The starting design is a 63-residue minibinder with four strands joined by loops, and it has no reliably predicted seat on its target, a RimI-like ribosomal protein S18 acetylase from Kribbella. All structures and binding effects here are computed, and none is an experimental result.

Target sequence: MTIIHLEMTSPDQLVPGNPPPSSLELTEVGPEAAAEIGDLYRQTWEPLATGGRLTWSDGQWADELAPPTIHTWVATVHGDAAGFAELSVEPEGVVGIVVFGLVPTYQGRGFGAAFLTEVIRTAWTLADPTTRVWLQTSSTDHPHALPNYRRRGFQILKRTS

Starting binder: MKNYKVLGWTEYPSLDGNHTLYRFLLQDPDDKDKLWILRIKIDKETGEVRVRFYLDGYPEEEQ

In silico complex, binder last:
Amino acid sequence: MTIIHLEMTSPDQLVPGNPPPSSLELTEVGPEAAAEIGDLYRQTWEPLATGGRLTWSDGQWADELAPPTIHTWVATVHGDAAGFAELSVEPEGVVGIVVFGLVPTYQGRGFGAAFLTEVIRTAWTLADPTTRVWLQTSSTDHPHALPNYRRRGFQILKRTS
Amino acid sequence: MKNYKVLGWTEYPSLDGNHTLYRFLLQDPDDKDKLWILRIKIDKETGEVRVRFYLDGYPEEEQ
Repeated sequence: MTIIHLEMTSPDQLVPGNPPPSSLELTEVGPEAAAEIGDLYRQTWEPLATGGRLTWSDGQWADELAPPTIHTWVATVHGDAAGFAELSVEPEGVVGIVVFGLVPTYQGRGFGAAFLTEVIRTAWTLADPTTRVWLQTSSTDHPHALPNYRRRGFQILKRTS
Repeated sequence: MKNYKVLGWTEYPSLDGNHTLYRFLLQDPDDKDKLWILRIKIDKETGEVRVRFYLDGYPEEEQ
């Protein structure tokens, strides 16, 4: 399995996606949302038979969501939970996009570009200042994710095994 | 034995308040762009320790 490393080093590198086809709202959540986040994660990645967190309990999710450096947003479309993103504030103004995904109902419908655009905008606000936004993605398990990241202005740094 | 560099860490309580948690961000000694999470969970009453060590930022498919 190859891990693809991506980064954005200036907010000016963001290429916004098209507006969503209907209203998309982001709500920040904490460890109290562990069951909801776990359910969204399983809906998104269980069909792909991949994901390091598919076996996590609600307690493990709560432990992940609780640190003050972890910021998690649920995306909703007309009150329906559509996906979530988990961001990590790291030293020296680095912000990682740790998890980003939509459930199958909202995939392939134009929400992904809009959601990622707002996640990136959020990432650039999380540190004082944010100096770098980065992420890793798998070459084998994310055929559509890499094109979306690149279209938003992320640059590939390298691939590692 | 590898010598991981600690880039940062935080201490925080579990949701139920029964555990103290530490989350360490570690840089791989062989690849400075490869980051790891070390989580330590300590039961406040018994002192029992659980440790997890895994790759940070392992994204899944998103669309």

Each candidate edits the parent, meaning the best binder so far.

## Candidate 1: Y12R and R39H

Problem: What would you expect from the strand edits Y12R and R39H?

Solution: Expect weaker binding, likely. Neither parent nor candidate settles convincingly on the target, so contacts cannot explain why. The parent stays.

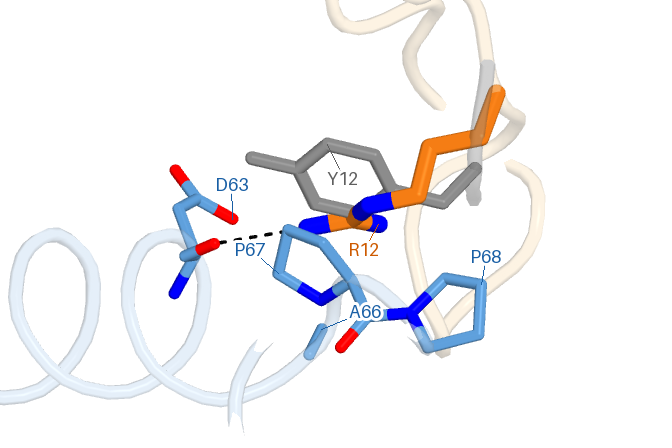
Y12R near target Asp63, Ala66 and Pro67, with the old side chain gray, the new one orange and target residues blue. Each close-up shows one of several predicted models, with close polar atoms joined by dashes; the discussion ignores those that don't recur across predictions.

## Candidate 2: R52M and Y58V

Problem: Are R52M and Y58V together positive, negative or null for affinity?

Solution: Strongly positive, by prediction. The binder now takes a defined position. Its Met52, on the fourth strand, rests against target Trp56 and Gln60, while its loop residue Val58 meets target Ile3 and Gln136. Flexible, nonpolar methionine plausibly suits the tryptophan surface, though neither edit is tested alone. Both carry forward.

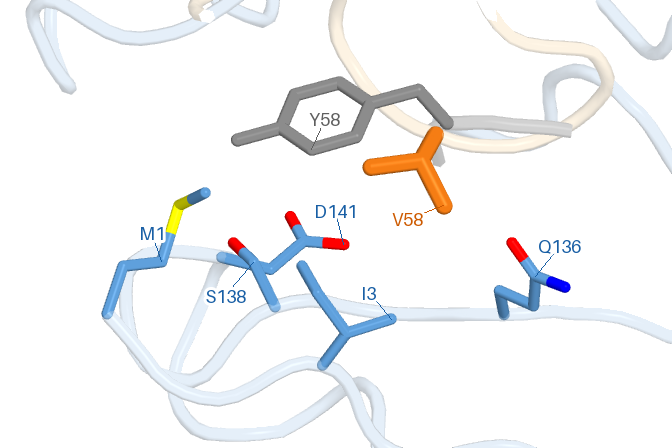
Y58V beside target Ile3 and Gln136.

## Candidate 3: G57D

Problem: Does the loop edit G57D weaken binding?

Solution: Yes, predicted binding falls sharply. Binder Gly57 only grazes target Val98, Trp134 and Gln136, and with aspartate the binder's placement becomes uncertain. A carboxylate may fit poorly beside this largely nonpolar patch, or the loop may need glycine's flexibility. Gly57 stays.

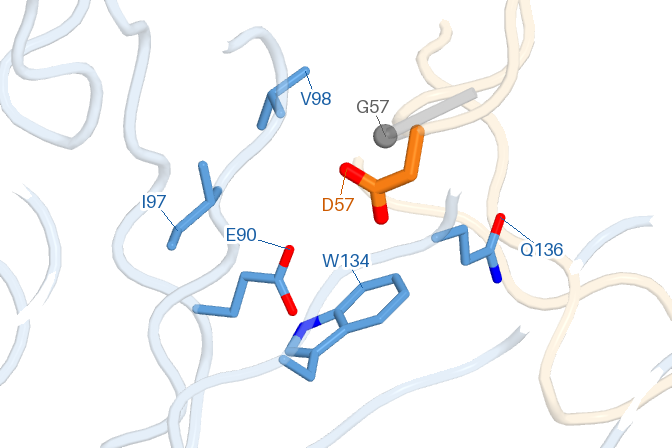
G57D near target Val98, Trp134 and Gln136.

## Candidate 4: Y12R and G57L

Problem: What would you expect from pairing Y12R with G57L?

Solution: Expect much weaker binding. In the parent, Tyr12 hydrogen-bonds to the backbone of target Asp63 and lies against target Ala66 and Pro67. The candidate has no dependable pose. Losing that ring, crowding the loop with leucine, or both could be responsible. Neither edit is kept.

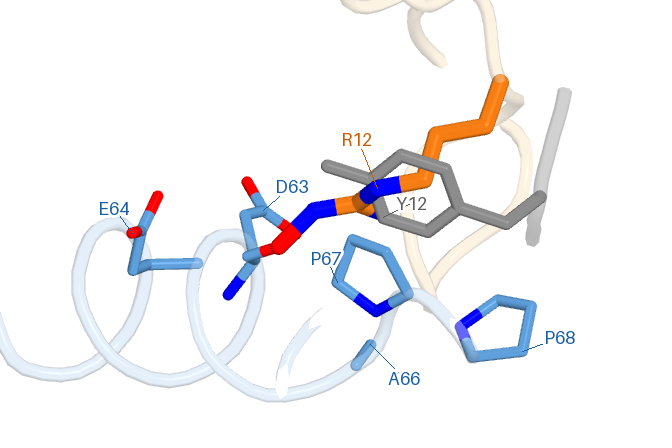
Y12R beside target Asp63, Ala66 and Pro67.

## Candidate 5: G8Q and V58Y

Problem: How would you rate G8Q with V58Y: positive, negative or null?

Solution: Positive for predicted affinity. On the first strand, binder Gly8 merely brushes target Pro91, whereas Gln8 sits against it and hydrogen-bonds to the backbone of target Val89. The restored Tyr58 keeps valine's partners, reaches target Thr137, Ser138 and Asp141, and hydrogen-bonds to target Gln136 and Ser138. The pose also shifts, and the credit cannot be divided. This becomes the parent.

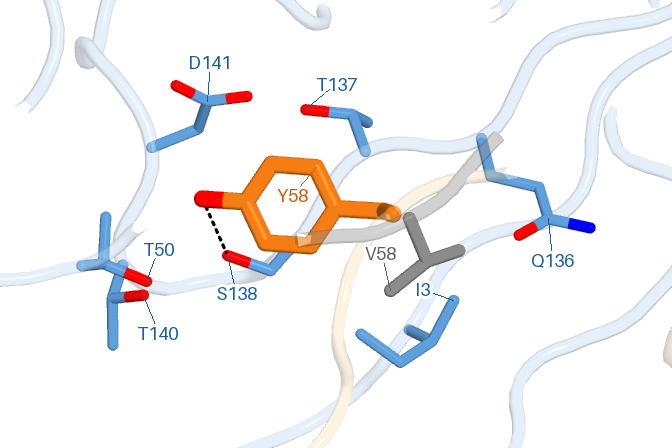
V58Y among target Ile3, Gln136, Ser138 and Asp141.

## Candidate 6: D56R

Problem: Does the loop edit D56R weaken binding?

Solution: No, modelled binding looks unaffected. Binder Asp56 touches target Trp134 but lies near the like charge of target Glu90. Arginine forms a salt bridge with that glutamate and adds contact with target Val98. Meanwhile, binder Tyr54 loses its packing against target Glu64, so gains and costs may cancel. The parent stays.

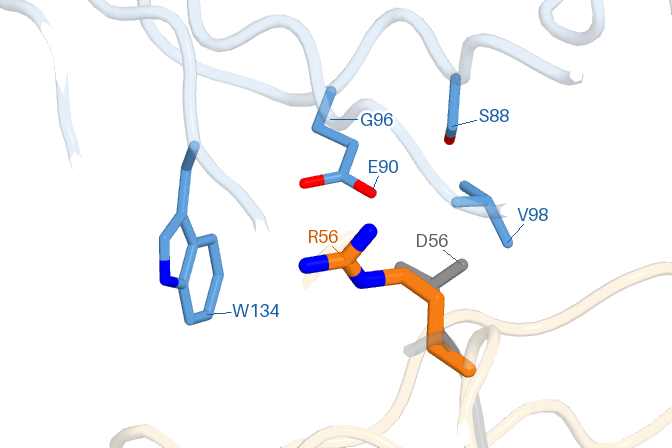
D56R near target Glu90, Val98 and Trp134.

## Candidate 7: Y54I

Problem: What would you expect from Y54I on the fourth strand?

Solution: Expect far weaker binding. Binder Tyr54 contacts target Trp56 and Glu64 and hydrogen-bonds to the latter. Isoleucine keeps only the tryptophan contact, and binder Arg39 loses its bond to the backbone of target Gln60. The site seems to need tyrosine's reach and hydroxyl as well as nonpolar bulk. Tyr54 stays.

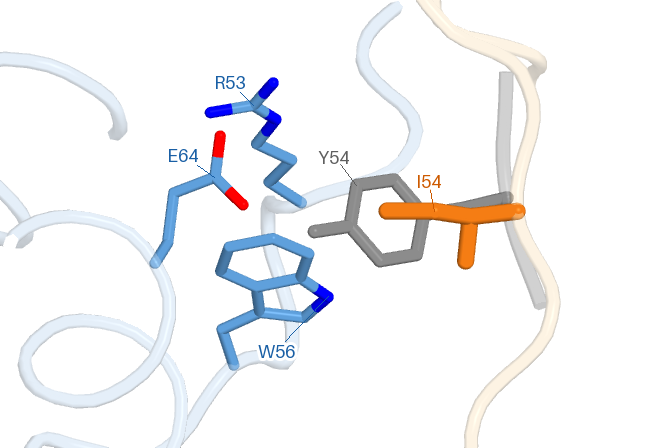
Y54I beside target Trp56 and Glu64.

## Candidate 8: L7W and E60F

Problem: Are L7W and E60F together positive, negative or null?

Solution: Negative for predicted affinity. On the first strand, Trp7 reaches target Glu90, Pro91 and Val94, where leucine only skims the proline. In the loop, Phe60 gives up glutamate's contact with target Ile3. Target Glu64 also loses its salt bridge with binder Arg23 and its packing with binder Tyr54, which may outweigh the added surface. Both edits are dropped.

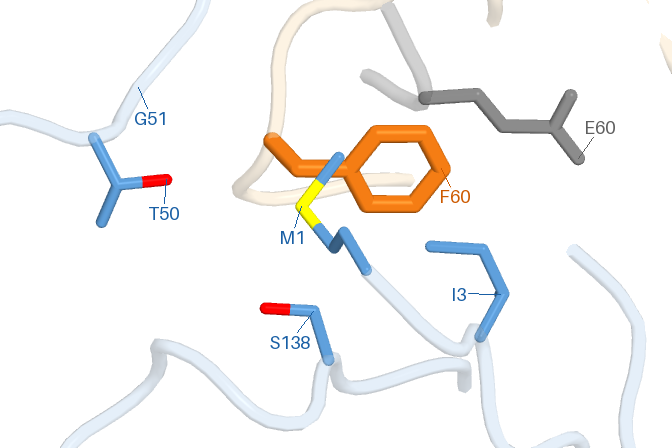
E60F near target Ile3 and Thr50, with the old binder laid onto the new pose.

## Candidate 9: Y12R

Problem: Does Y12R alone weaken binding?

Solution: Yes, the predicted loss is large. Binder Tyr12 lies across target Asp63, Ala66 and Pro67, bonding to the aspartate's backbone, and with arginine no clear pose remains. Despite the acid nearby, a positive charge apparently cannot replace a ring fitted against this helix. The parent stays.

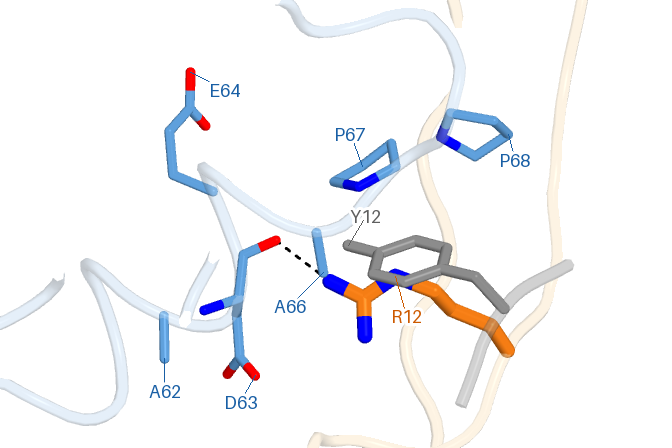
Y12R near target Asp63, Glu64, Ala66 and Pro67.

## Candidate 10: Y58L

Problem: What would you expect from Y58L?

Solution: Expect roughly unchanged binding. Leucine retains target Ile3, Gln136 and Thr137 but loses tyrosine's hydrogen bonds, while binder Pro59 gains a backbone bond to target Gly52. The lost bonds seem dispensable or compensated. Tyr58 stays.

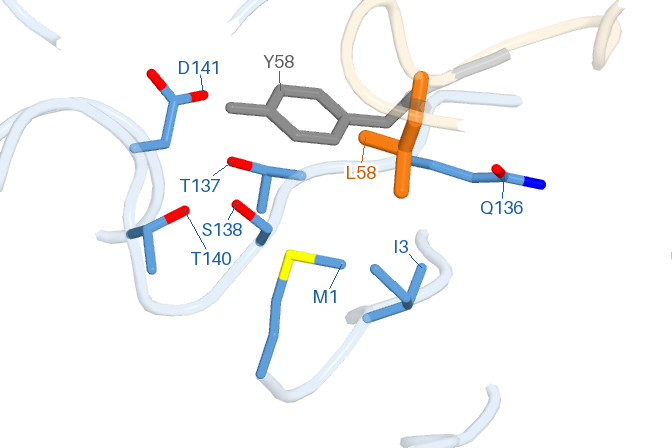
Y58L beside target Ile3, Gln136 and Thr137.

## Candidate 11: R23Y

Problem: How would you rate R23Y, on the second strand, for affinity?

Solution: Strongly negative, by prediction. Binder Arg23 forms a salt bridge with target Glu64 and leans on target Pro67 and Ile70. Tyrosine cannot supply that charge, which may be why the binder no longer finds a definite position. The edit is dropped.

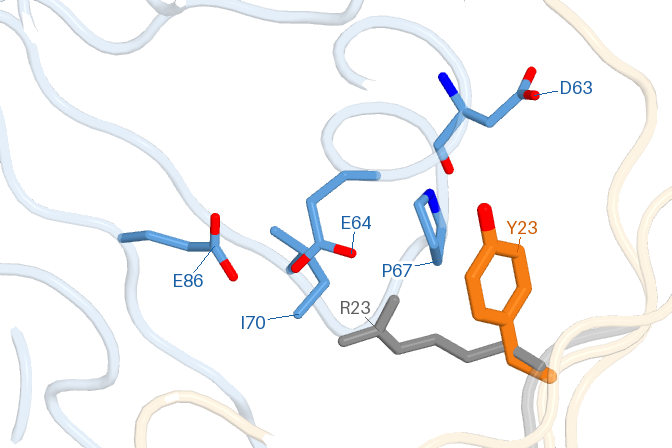
R23Y near target Glu64, Pro67 and Ile70, with the candidate laid onto the parent's pose.

## Candidate 12: D56H

Problem: Does D56H weaken binding?

Solution: No, it strengthens predicted binding. Histidine removes aspartate's negative charge, hydrogen-bonds to target Ser88 and Glu90, and nestles against target Val98 and Trp134. The pose shifts, bringing binder Leu35 against that tryptophan and adding hydrogen bonds to target Gln136 and Thr160. Arginine also relieves the repulsion, without benefit, so histidine's compact ring and serine bond may make the difference. This becomes the parent.

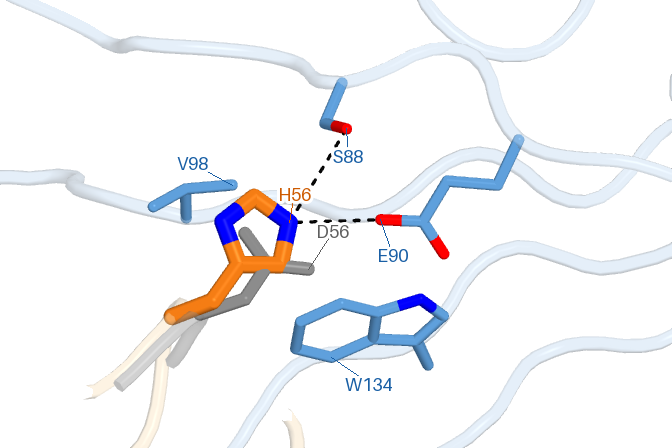
D56H among target Ser88, Glu90, Val98 and Trp134.

## Candidate 13: R39Y and Y54L

Problem: What would you expect from R39Y with Y54L?

Solution: Expect weaker binding, likely. On the third strand, binder Arg39 engages target Gln60 and Asp63 and forms a salt bridge with target Glu64. Tyr39 offers only a hydrogen bond to that glutamate, while Leu54 lets go of it and keeps target Trp56. Either edit could loosen the hold on this helix, and neither is kept.

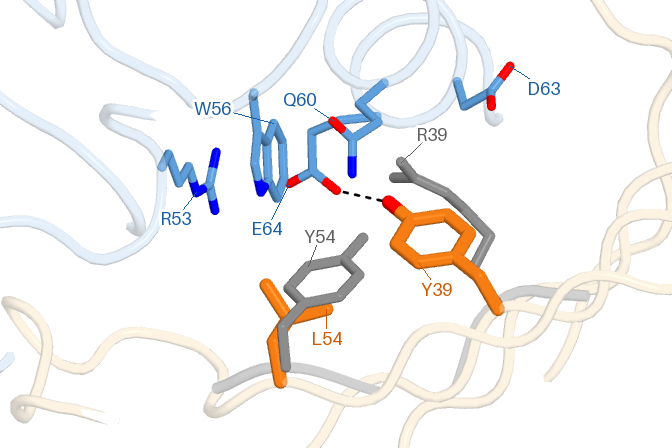
R39Y and Y54L beside target Trp56, Gln60, Asp63 and Glu64.

## Candidate 14: E61V and E62N

Problem: Are E61V and E62N, in the binder's tail, positive, negative or null?

Solution: Null for predicted affinity, most likely. Val61 loses glutamate's contact with target Met1. Asn62 trades a backbone bond to target Ala49 and contact with target Leu54 for glancing touches nearby. These tail contacts appear to contribute little. The parent stays.

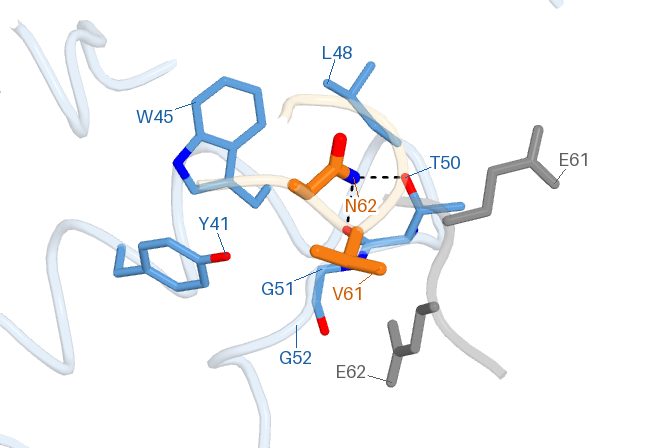
E61V and E62N near target Trp45, Gly51 and Gly52, with the old binder laid onto the new pose.

## Candidate 15: L15K and L21K

Problem: Do L15K and L21K weaken binding?

Solution: Yes, computed binding drops steeply. Binder loop residue Leu15 touches target Pro31, but lysine finds no lasting partner there. On the second strand, Lys21 turns leucine's contact with target Asp63 into a salt bridge. However, binder Arg23 loses its bridge to target Glu64, and binder Tyr12 and Arg39 have their contacts disturbed. The new charge pair may come at the expense of a more useful network. Both leucines stay.

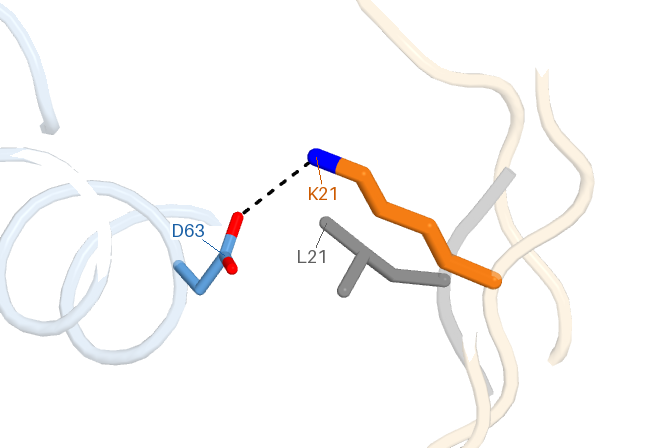
L21K beside target Asp63.

## Candidate 16: Y58W

Problem: What would you expect from Y58W?

Solution: Expect about the same binding. In this parent, Tyr58 touches target Ile3 and hydrogen-bonds to target Thr160. Tryptophan contacts both, plus target His5 and Gln136, but lacks the bond. The trade looks even, and the parent stays.

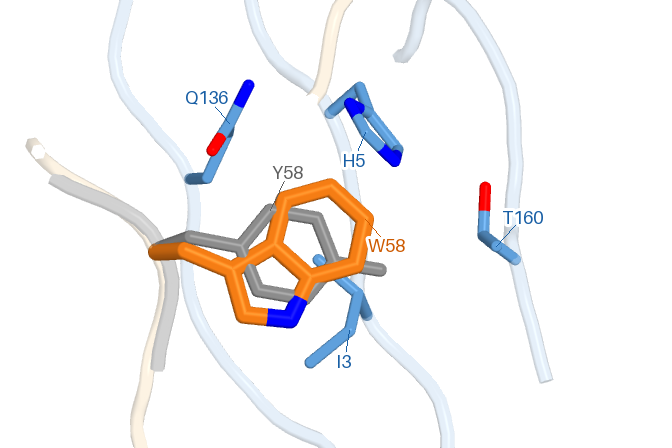
Y58W among target Ile3, His5, Gln136 and Thr160.

## Candidate 17: L7M and L15F

Problem: How would you rate L7M with L15F for affinity?

Solution: Null, by prediction. Binder Met7 skims target Pro91 just as leucine does. Phe15 keeps the contact with target Pro31 and extends to target Glu32, with no evident benefit from the extra bulk. Neither edit carries forward.

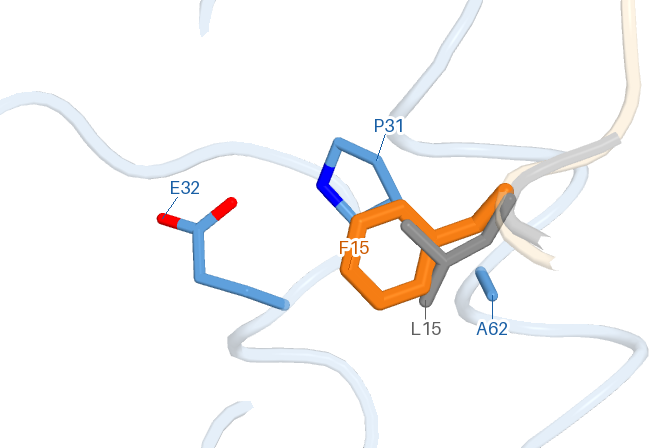
L15F beside target Pro31 and Glu32.

## Candidate 18: E61D and E62R

Problem: Do E61D and E62R weaken binding?

Solution: No, predicted binding looks unaffected. Binder Asp61 keeps target Met1 and adds hydrogen bonds to target Thr50 and Ser138, while binder Arg62 leaves target Ala49 and Leu54 for Leu48. The tail again seems able to rearrange at little cost. The parent stays.

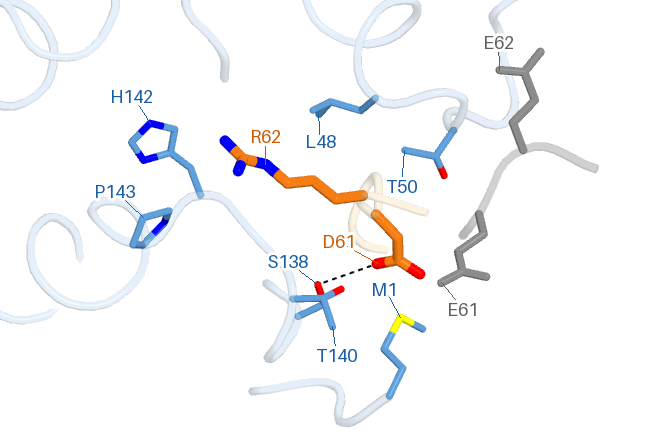
E61D and E62R near target Met1, Leu48, Thr50 and Ser138, with the old binder laid onto the new pose.

## What this target wants

The best design overall is candidate 12, which differs from the start by G8Q, R52M and D56H. It has a confidently modelled interface and far better predicted binding than the start.

Final binder: MKNYKVLQWTEYPSLDGNHTLYRFLLQDPDDKDKLWILRIKIDKETGEVRVMFYLHGYPEEEQ

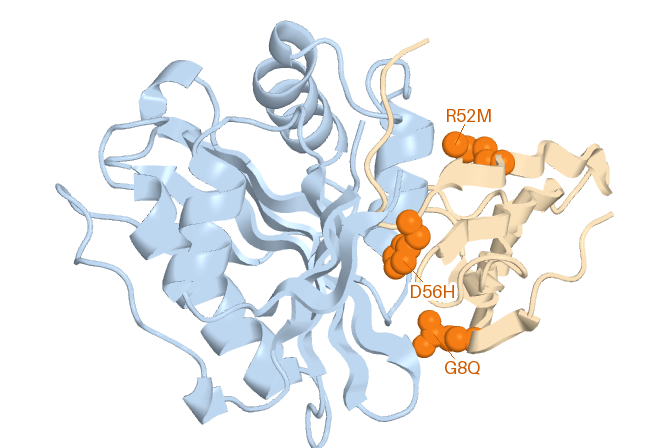
The final complex, with the target pale blue, the binder pale orange and side chains that differ from the start as orange spheres.

The predictions favor a firm hold on the target helix bearing Asp63 and Glu64. On the binder, that means tyrosines at 12 and 54, each combining a ring with a hydrogen bond, and a positive Arg23. Binder Arg39 and Lys41 add salt bridges there, although neither is tested alone.

Around this core, the favored binder has nonpolar Met52 against target Trp56, Gln8 bonding to the target backbone, and a compact, hydrogen-bonding His56 facing target Ser88 and Glu90, followed by Gly57. Binder position 58 accepts tyrosine, leucine or tryptophan, and positions 61 and 62 tolerate varied chemistry.

The predictions argue against arginine at binder position 12, isoleucine at 54, aspartate at 57, paired lysines at 15 and 21, and paired bulky aromatics at 7 and 60. They also discourage adding contacts at the cost of the polar bonds to target Glu64, since every candidate that gives up one of its salt bridges or hydrogen bonds fares worse.